Scientist: A tryptophan stands out among the arginines at this site on RecX, a regulatory protein from a Betaproteobacteria bacterium. The target sequence is: MAGRRSHPGPAQHLDAPALKQKAIRLLARRDRSRAEMEHLLAGYCDDGGTLAALLDELQARGWLSEARLAAQLVHSRRSRSSAVRIRHELARRGLEPDVIAESTAGLEETDLTAALALWRRRFGQPAADRAERERQVRFLLNRGFGHGIALKVLRLADEPDDSGSGG

The starting nanobody is: QVQLQESGGGLVQPGGSLRLSCAASGFTLREYIMRWYRQAPGEEREFVAFIVPFYDSTNYADSVKGRFTISRDNGKNTLYLQMNSLKPEDTAVYFCVALLDGGEESWGQGTQVTVSS

The two are predicted to dock like this:
């Protein structure tokens, strides 16, 4: 069994210049993780060292940037997802742990604001009964918000216009 | 000091043509990945076309393939998008984008293209 492939099949091997051109074309279309680039290019290059060196070069140039990809995903997901859910999605896409930690730093501090905005868009009015309240809680939990955040959103939604809570 | 300035947008009838320009300053655009994006009202930004550095290799979104042509004039440091056979669904703000060293993106201000009825 060959170590570089699990199955026999034709290889469309590219020489170094052609491999670089293909990598640049992939990155020119959109940002991608290093793991995604490795996966997309593996079938065109038998030598993992050559592929790694190419990706290092493109990363040093900044054309491959996990930080930029992470920032895009955080920005696009924040309106509908908790910090924990966003971090999990970044991990599923293969981004490095340091990149995930940096791109999501401090995001949990805004979870309540994000959850309230999401609740306002989806429901917009307090639950009329216990069944609806449970449904609203489950909705927020399904987006990765904690139970404490979800309950706080619902408490804020129940407050009357003249809430006199001085503290 | 990198700047991108788009021009050439406007109102055009279906089937018409426009040529967008993107003048670059502060860098040599032939050395960088250059893209056109567009954004229709209420939509996310959509990839339109790219040209890669040094090799003139290009690619297009399926929705514009055969109608749009990306090109550059290195003497003028300017990127172009020739848009032919325009359709109402091409109505959008079009952006020129450079992918700079260090991973920074430089975006132009955008130019409005409106294809009436």
């Amino acid at each position: 069994m060959a170590g570089r492939r699990s199955h026999p099949g034709p290889a469309q091997h590219l020489d170094a210049p052609a491999l670089k051109q293909k990598a640049i074309r992939l990155l020119a279309r959109r940002d991608r993780s290093r793991a995604e680039m490795e996966h997309l290019l593996a079938g065109y290059c038998d030598d993992g060292g050559t592929l790694a060196a190419l990706l290092d070069e493109l990363q040093a140039r900044g054309w491959l940037s996990e930080a930029r990809l992470a920032a895009q995903l955080v920005h696009s997901r924040r309106s509908r997802s908790s910090a924990v859910r966003i971090r999990h999605e970044l991990a599923r896409r293969g981004l490095e742990p340091d990149v995930i930690a940096e791109s999501t730093a401090g995001l949990e501090e805004t979870d309540l604001t994000a959850a309230l905005a999401l609740w306002r868009r989806r429901f917009g009015q307090p639950a009329a009964d216990r069944a609806e309240r449970e449904r609203q809680v489950r909705f927020l939990l399904n987006r990765g918000f904690g139970h404490g955040i979800a309950l706080k959103v619902l408490r804020l939604a129940d407050e009357p216009d003249d809430s006199g809570s001085g503290g | 000091q990198v700047q991108l300035q788009e021009s050439g947008g406007g109102l055009v009838q279906p089937g018409g043509s426009l040529r967008l320009s993107c003048a670059a300053s502060g860098f040599t655009l032939r050395e960088y990945i250059m893209r056109w994006y567009r954004q229709a009202p209420g939509e996310e930004r959509e990839f339109v076309a790219f040209i890669v550095p040094f090799y003139d290799s290009t690619n297009y979104a399926d929705s514009v393939k055969g109608r749009f042509t990306i090109s550059r004039d290195n003497g003028k440091n300017t990127l172009y998008l020739q848009m032919n056979s325009l359709k109402p669904e091409d109505t959008a703000v079009y952006f020129c984008v450079a992918l700079l060293d260090g991973g920074e993106e430089s975006w132009g201000q955008g130019t409005q293209v409106t294809v009436s009825s």

Colleague: All structures and binding outcomes here are computed, not measured. Numbering runs sequentially along each chain, not by an antibody scheme. Edited residues are always the binder's, and the residues they touch are the target's.

Scientist: In CDR3, L99 packs against that tryptophan, W63, and against R68, while its backbone hydrogen-bonds to W63. Can I order L99D without worrying about losing binding?

Colleague: No, predicted binding drops, and no reliable pose emerges. A short, charged aspartate probably cannot replace leucine's nonpolar packing, even beside an arginine.

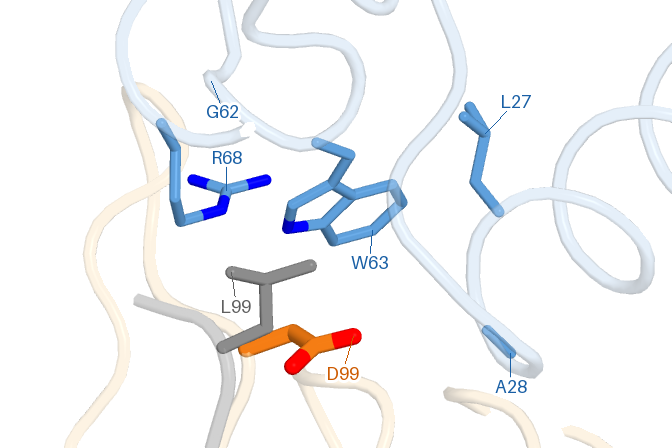
L99D laid onto the parent's pose near target W63 and R68, with the old side chain gray, the new one orange and target residues blue. Throughout, dashed lines are the polar contacts of just the one model drawn; some don't hold up in repeat predictions, and the text doesn't count them.

Scientist: E31 in CDR1 hydrogen-bonds to R61 through its backbone, and E104 in CDR3 grazes R68. Rate E31N+E104D as positive, negative or null for affinity.

Colleague: Null, by prediction, so the parent sequence stays. N31 keeps the backbone bond, D104 has no steady partner, and binder V52 gains contact with R25. Neither glutamate side chain seems essential.

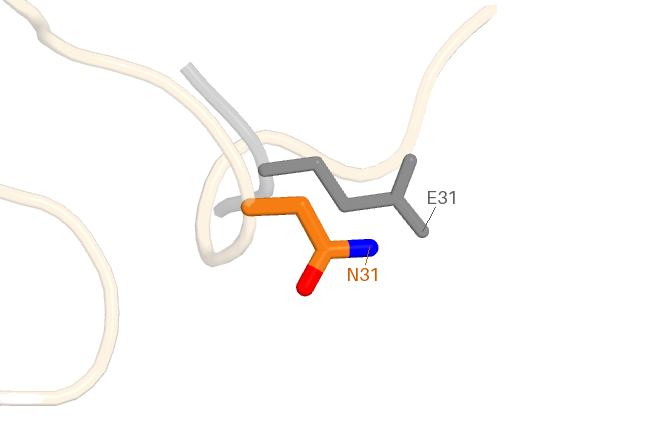
E31N, with no target residue close enough to draw.

Scientist: V52 in CDR2 packs on I24, and E104 skims R68. Does V52T+E104H render the binder less effective?

Colleague: No, it is predicted to be more effective, and becomes the parent sequence. T52 touches both I24 and R25, binder S57 now packs on R25, and H104 still only skims R68. Threonine keeps valine's branched shape and adds a hydroxyl, which may suit this partly polar spot, but either edit could be responsible.

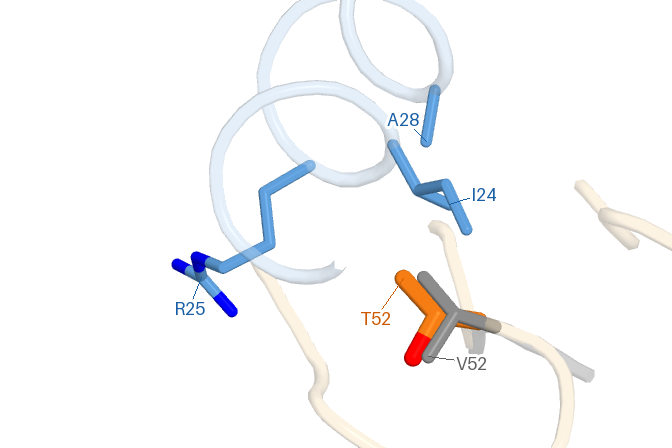
V52T beside target I24, R25 and A28.

Scientist: I33 in CDR1 sits against I24, A28 and W63, and the backbone of G103 in CDR3 bonds to R68. Can I order I33V+G103P safely?

Colleague: No, predicted binding falls sharply, with no dependable pose. Valine may underfill the hydrophobic patch, or proline may distort the loop. The pair doesn't separate these possibilities.

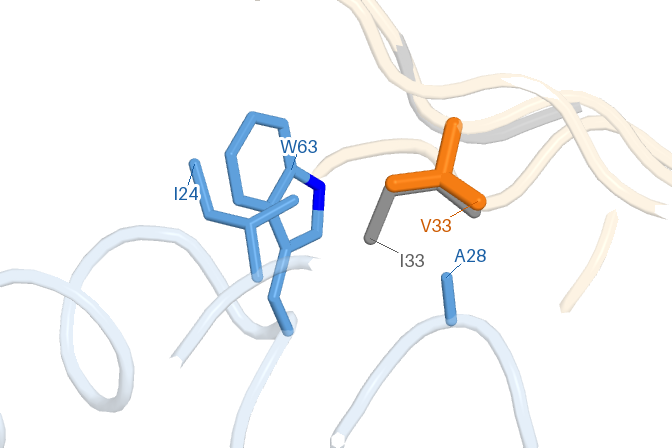
I33V laid onto the parent's pose near target I24, A28 and W63.

Scientist: S57 in CDR2 hydrogen-bonds to R25 and packs on it, while L99 meets W63 and R68. How does S57Q+L99F rate?

Colleague: Strongly negative in the predictions, and the pose is uncertain. Both side chains grow, so crowding at either site is plausible.

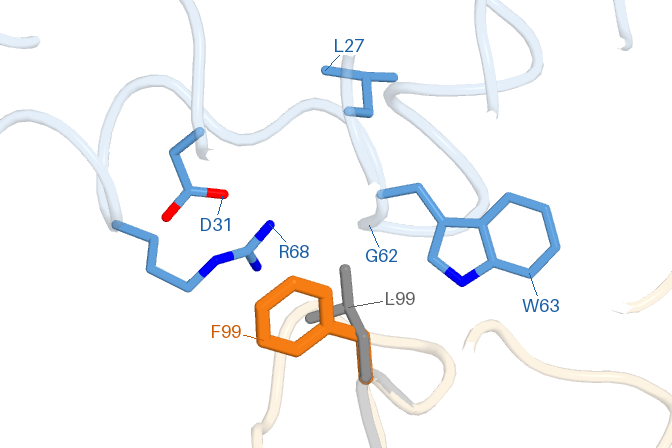
L99F laid onto the parent's pose near target G62, W63 and R68.

Scientist: H104 brushes R68. Its neighbor E105 packs on R68 but lies near the target's D31, a like charge. Does H104A+E105S make the binder less effective?

Colleague: No, it is expected to be about equally effective, and the parent sequence stays. Both new residues only brush R68. Binder Y32 gains packing on R61, while binder G102 loses its backbone bond there. Relief from repulsion may offset the lost contacts.

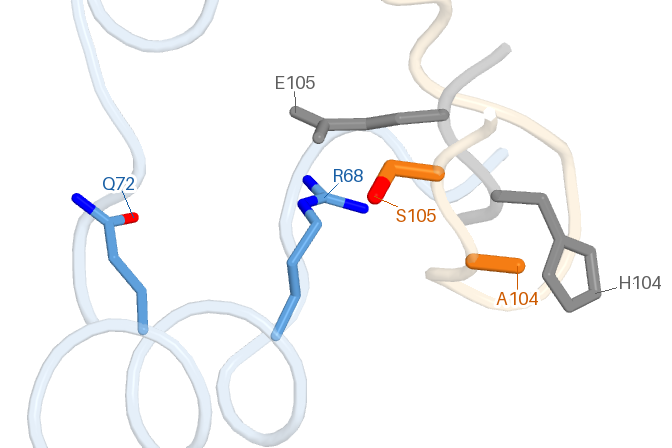
H104A+E105S near target R68 and Q72.

Scientist: I33 and L99 both touch W63, with I33 also on I24 and A28, and L99 on R68. Can I order I33L+L99R without losing binding?

Colleague: No, computed binding is far weaker, with no trustworthy pose. Arginine would put a positive charge beside R68, and leucine's different branching may fit the patch poorly. Neither is isolated.

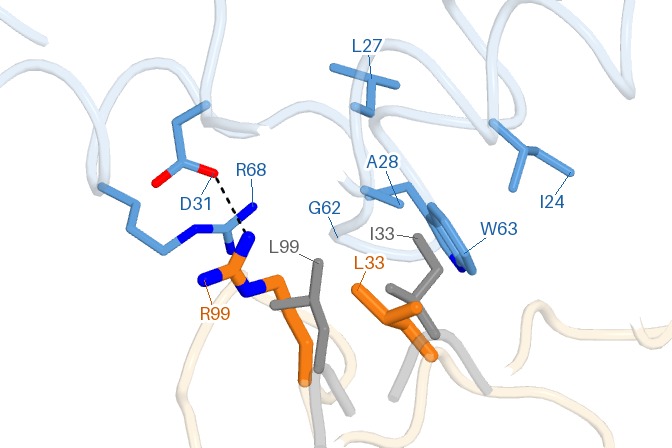
I33L+L99R among target I24, A28, W63 and R68.

Scientist: Again, S57 bonds to R25, and L99 rests on W63 and R68. Rate S57G+L99F.

Colleague: Strongly negative, as modelled, and again without a clear pose. Glycine removes serine's hydroxyl and cannot crowd anything. That makes the shared L99F a suspect, though position 57 may also need its serine.

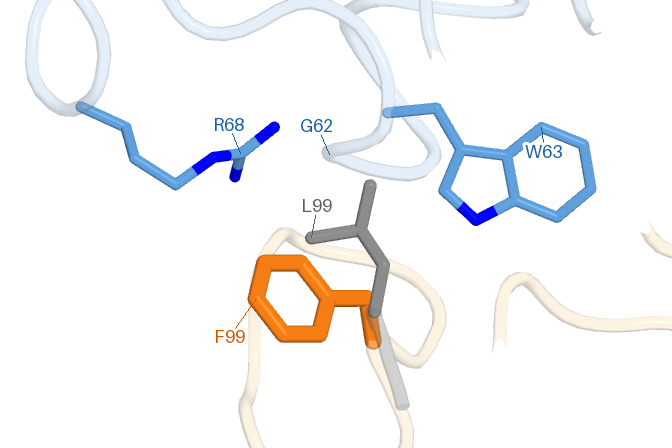
L99F near target G62, W63 and R68.

Scientist: T58 in CDR2 bonds to R25 through its backbone. Does T58V weaken the binder?

Colleague: No, predicted binding is about equal, so the parent sequence is unchanged. V58 keeps the bond, which suggests the threonine hydroxyl matters little.

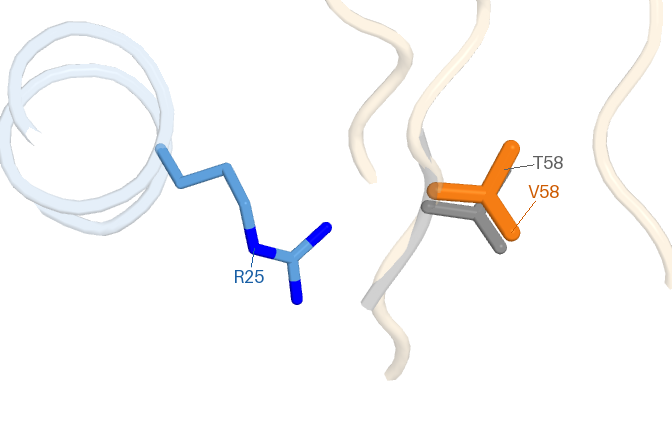
T58V beside target R25.

Scientist: E31 has its backbone bond to R61, which L100 in CDR3 only grazes. Can I order E31D+L100G without worry?

Colleague: Yes, binding is predicted to improve, and this becomes the parent sequence. Binder D31 keeps the bond, G100 makes no steady contact, and binder F54 gains packing on W63. Removing the leucine may let the loops settle more comfortably, though this pair alone cannot assign credit.

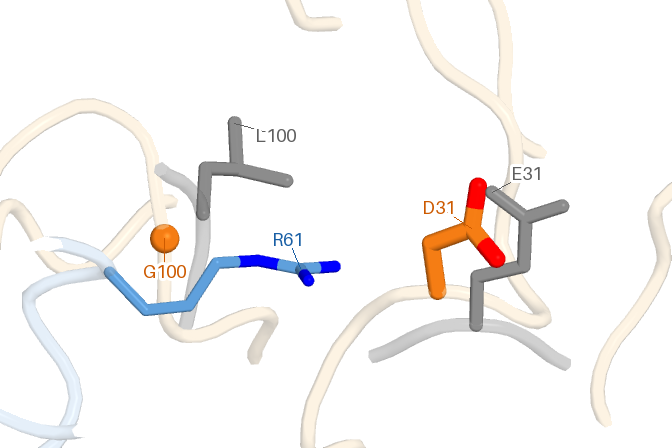
E31D+L100G near target R61.

Scientist: The binder's D31 holds that backbone bond to R61. Rate the reversal, D31E.

Colleague: Null, most likely, for predicted affinity, so D31 stays. Glutamate makes the same bond. With either acid serving, the previous gain points to L100G.

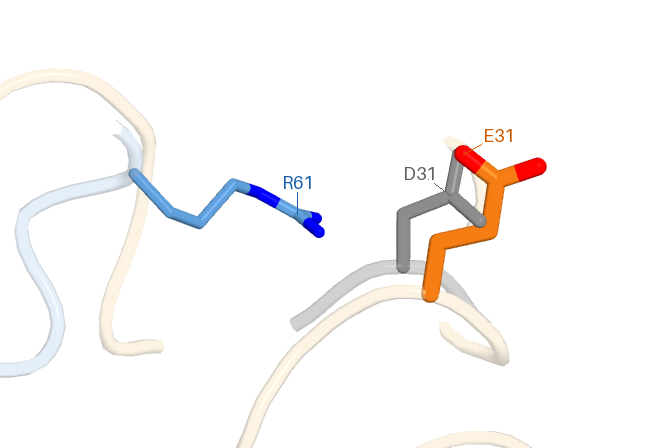
D31E near target R61.

Scientist: F54 in CDR2 packs against K20, I24 and W63. Does F54L render the binder less effective?

Colleague: No, the prediction is more effective, and it joins the parent sequence. L54 touches only W63, but its neighbors rearrange. Binder D31 switches its backbone bond from R61 to W63, I33 trades I24 for L27, Y55 gains I24, and L99 loses its backbone bond to W63. The smaller hydrophobic side chain may allow a better overall seating.

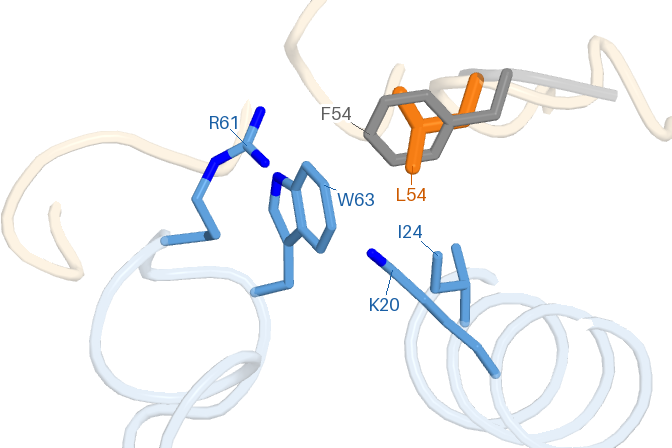
F54L among target K20, I24, R61 and W63.

Scientist: S57 still bonds to and packs on R25, and G100 now lightly touches R61, G62 and W63. Can I order S57L+G100L safely?

Colleague: No, expected binding drops steeply, and no convincing pose remains. Leucine cannot make serine's side-chain hydrogen bonds, and both edits add bulk, so either could be at fault.

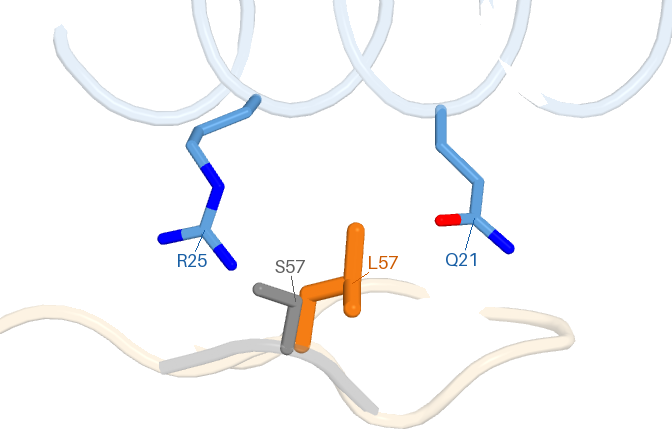
S57L near target Q21 and R25.

Scientist: L99 now packs only on R68. Rate L99F by itself.

Colleague: Negative for predicted affinity, so leucine stays. F99 still packs on R68, and the contacts don't explain the loss. Leucine's size and shape may simply fit better. This edit could account for part of the earlier paired losses.

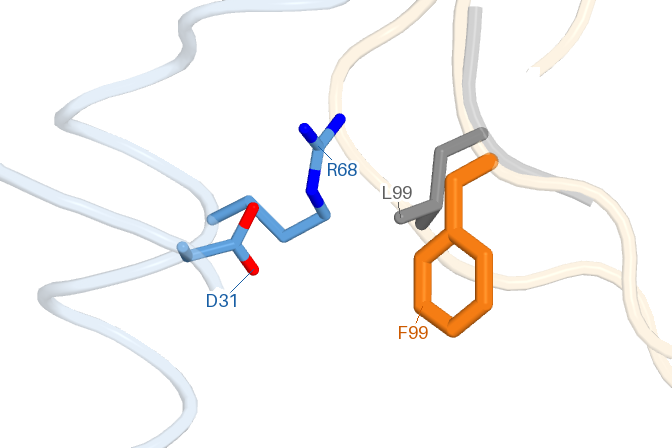
L99F near target D31 and R68.

Scientist: G100 lies lightly against R61, G62 and W63. Does G100L alone make the binder less effective?

Colleague: Yes, far less effective in the predictions, so glycine stays. L100 only grazes R61, and much of the earlier arrangement returns. Binder D31 bonds to R61 instead of W63, I33 goes from L27 back to I24, and L99 regains its bond to W63. Binder T52 also loses R25. Glycine's small size or backbone freedom probably permits the better seating.

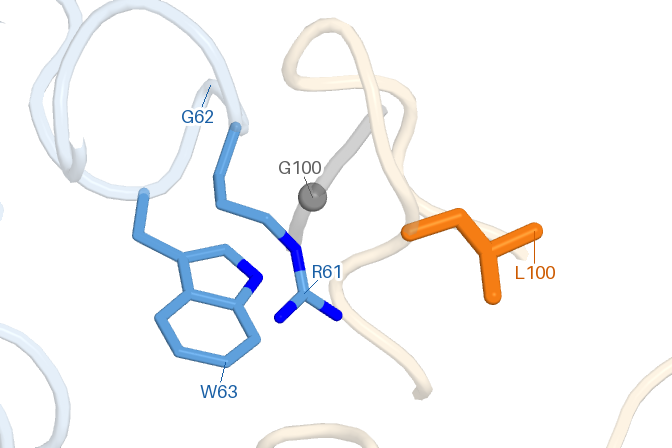
G100L beside target R61, G62 and W63.

Scientist: T58 has its backbone bond to R25, and E105 packs on R68 near the target's acidic D31. Can I order T58S+E105S without losing binding?

Colleague: Yes, predicted binding improves, and both edits are kept. S58 merely brushes R25, S105 brushes R68, and binder D101 loses a backbone bond to R61. Removing the like-charge pairing may help, but E105S gave no net gain alongside H104A, so the cause remains uncertain.

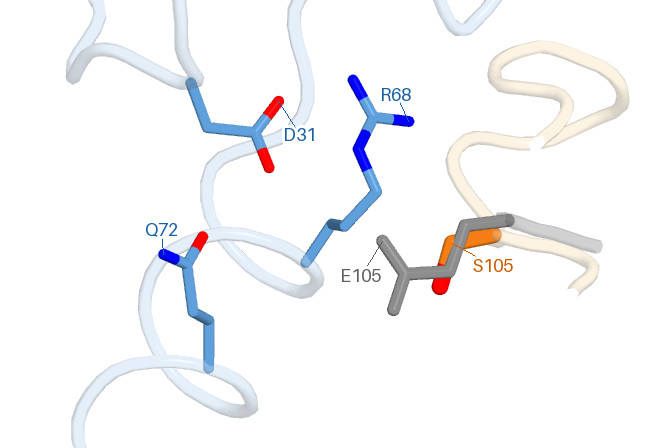
E105S near target D31, R68 and Q72.

Scientist: Which design comes out best overall?

Colleague: That one, carrying E31D+V52T+F54L+T58S+L100G+E104H+E105S. It is predicted to bind far better than the start, with a confidently modelled interface. Its sequence is: QVQLQESGGGLVQPGGSLRLSCAASGFTLRDYIMRWYRQAPGEEREFVAFITPLYDSSNYADSVKGRFTISRDNGKNTLYLQMNSLKPEDTAVYFCVALGDGGHSSWGQGTQVTVSS

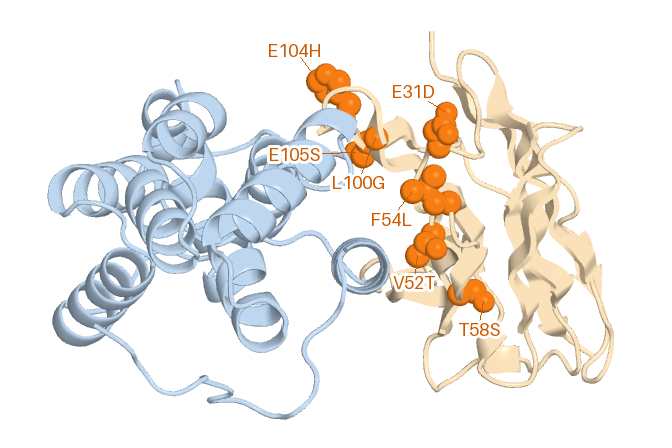
The final complex, with the target pale blue, the binder pale orange and side chains that differ from the start as orange spheres.

Scientist: So what does this target want from a binder?

Colleague: The predictions favor well-fitted nonpolar side chains over the target's I24, L27, A28 and W63. Binder I33, P53 and L54 meet W63, while F50 covers A28 and R29, and Y55 covers Q21 and I24. At 54, leucine is preferred to phenylalanine. Small polar T52 and S57 meet the target's R25, and binder R35 hydrogen-bonds to the backbone of L27 and A28, though R35 is never varied.

In CDR3, the predictions favor leucine at 99 against target R68, glycine at 100, and the G103 backbone bonding to target S65 and R68. Binder positions 31, 58 and 104 look more tolerant, and a neutral residue at 105 may suit the nearby target D31.

They argue against aspartate or phenylalanine at 99 and leucine at 100. Changes at 33, 57 and 103, and arginine at 99, also look risky, but those appear only in pairs. Although the site is rich in arginine, fit seems to matter more than adding acidic residues.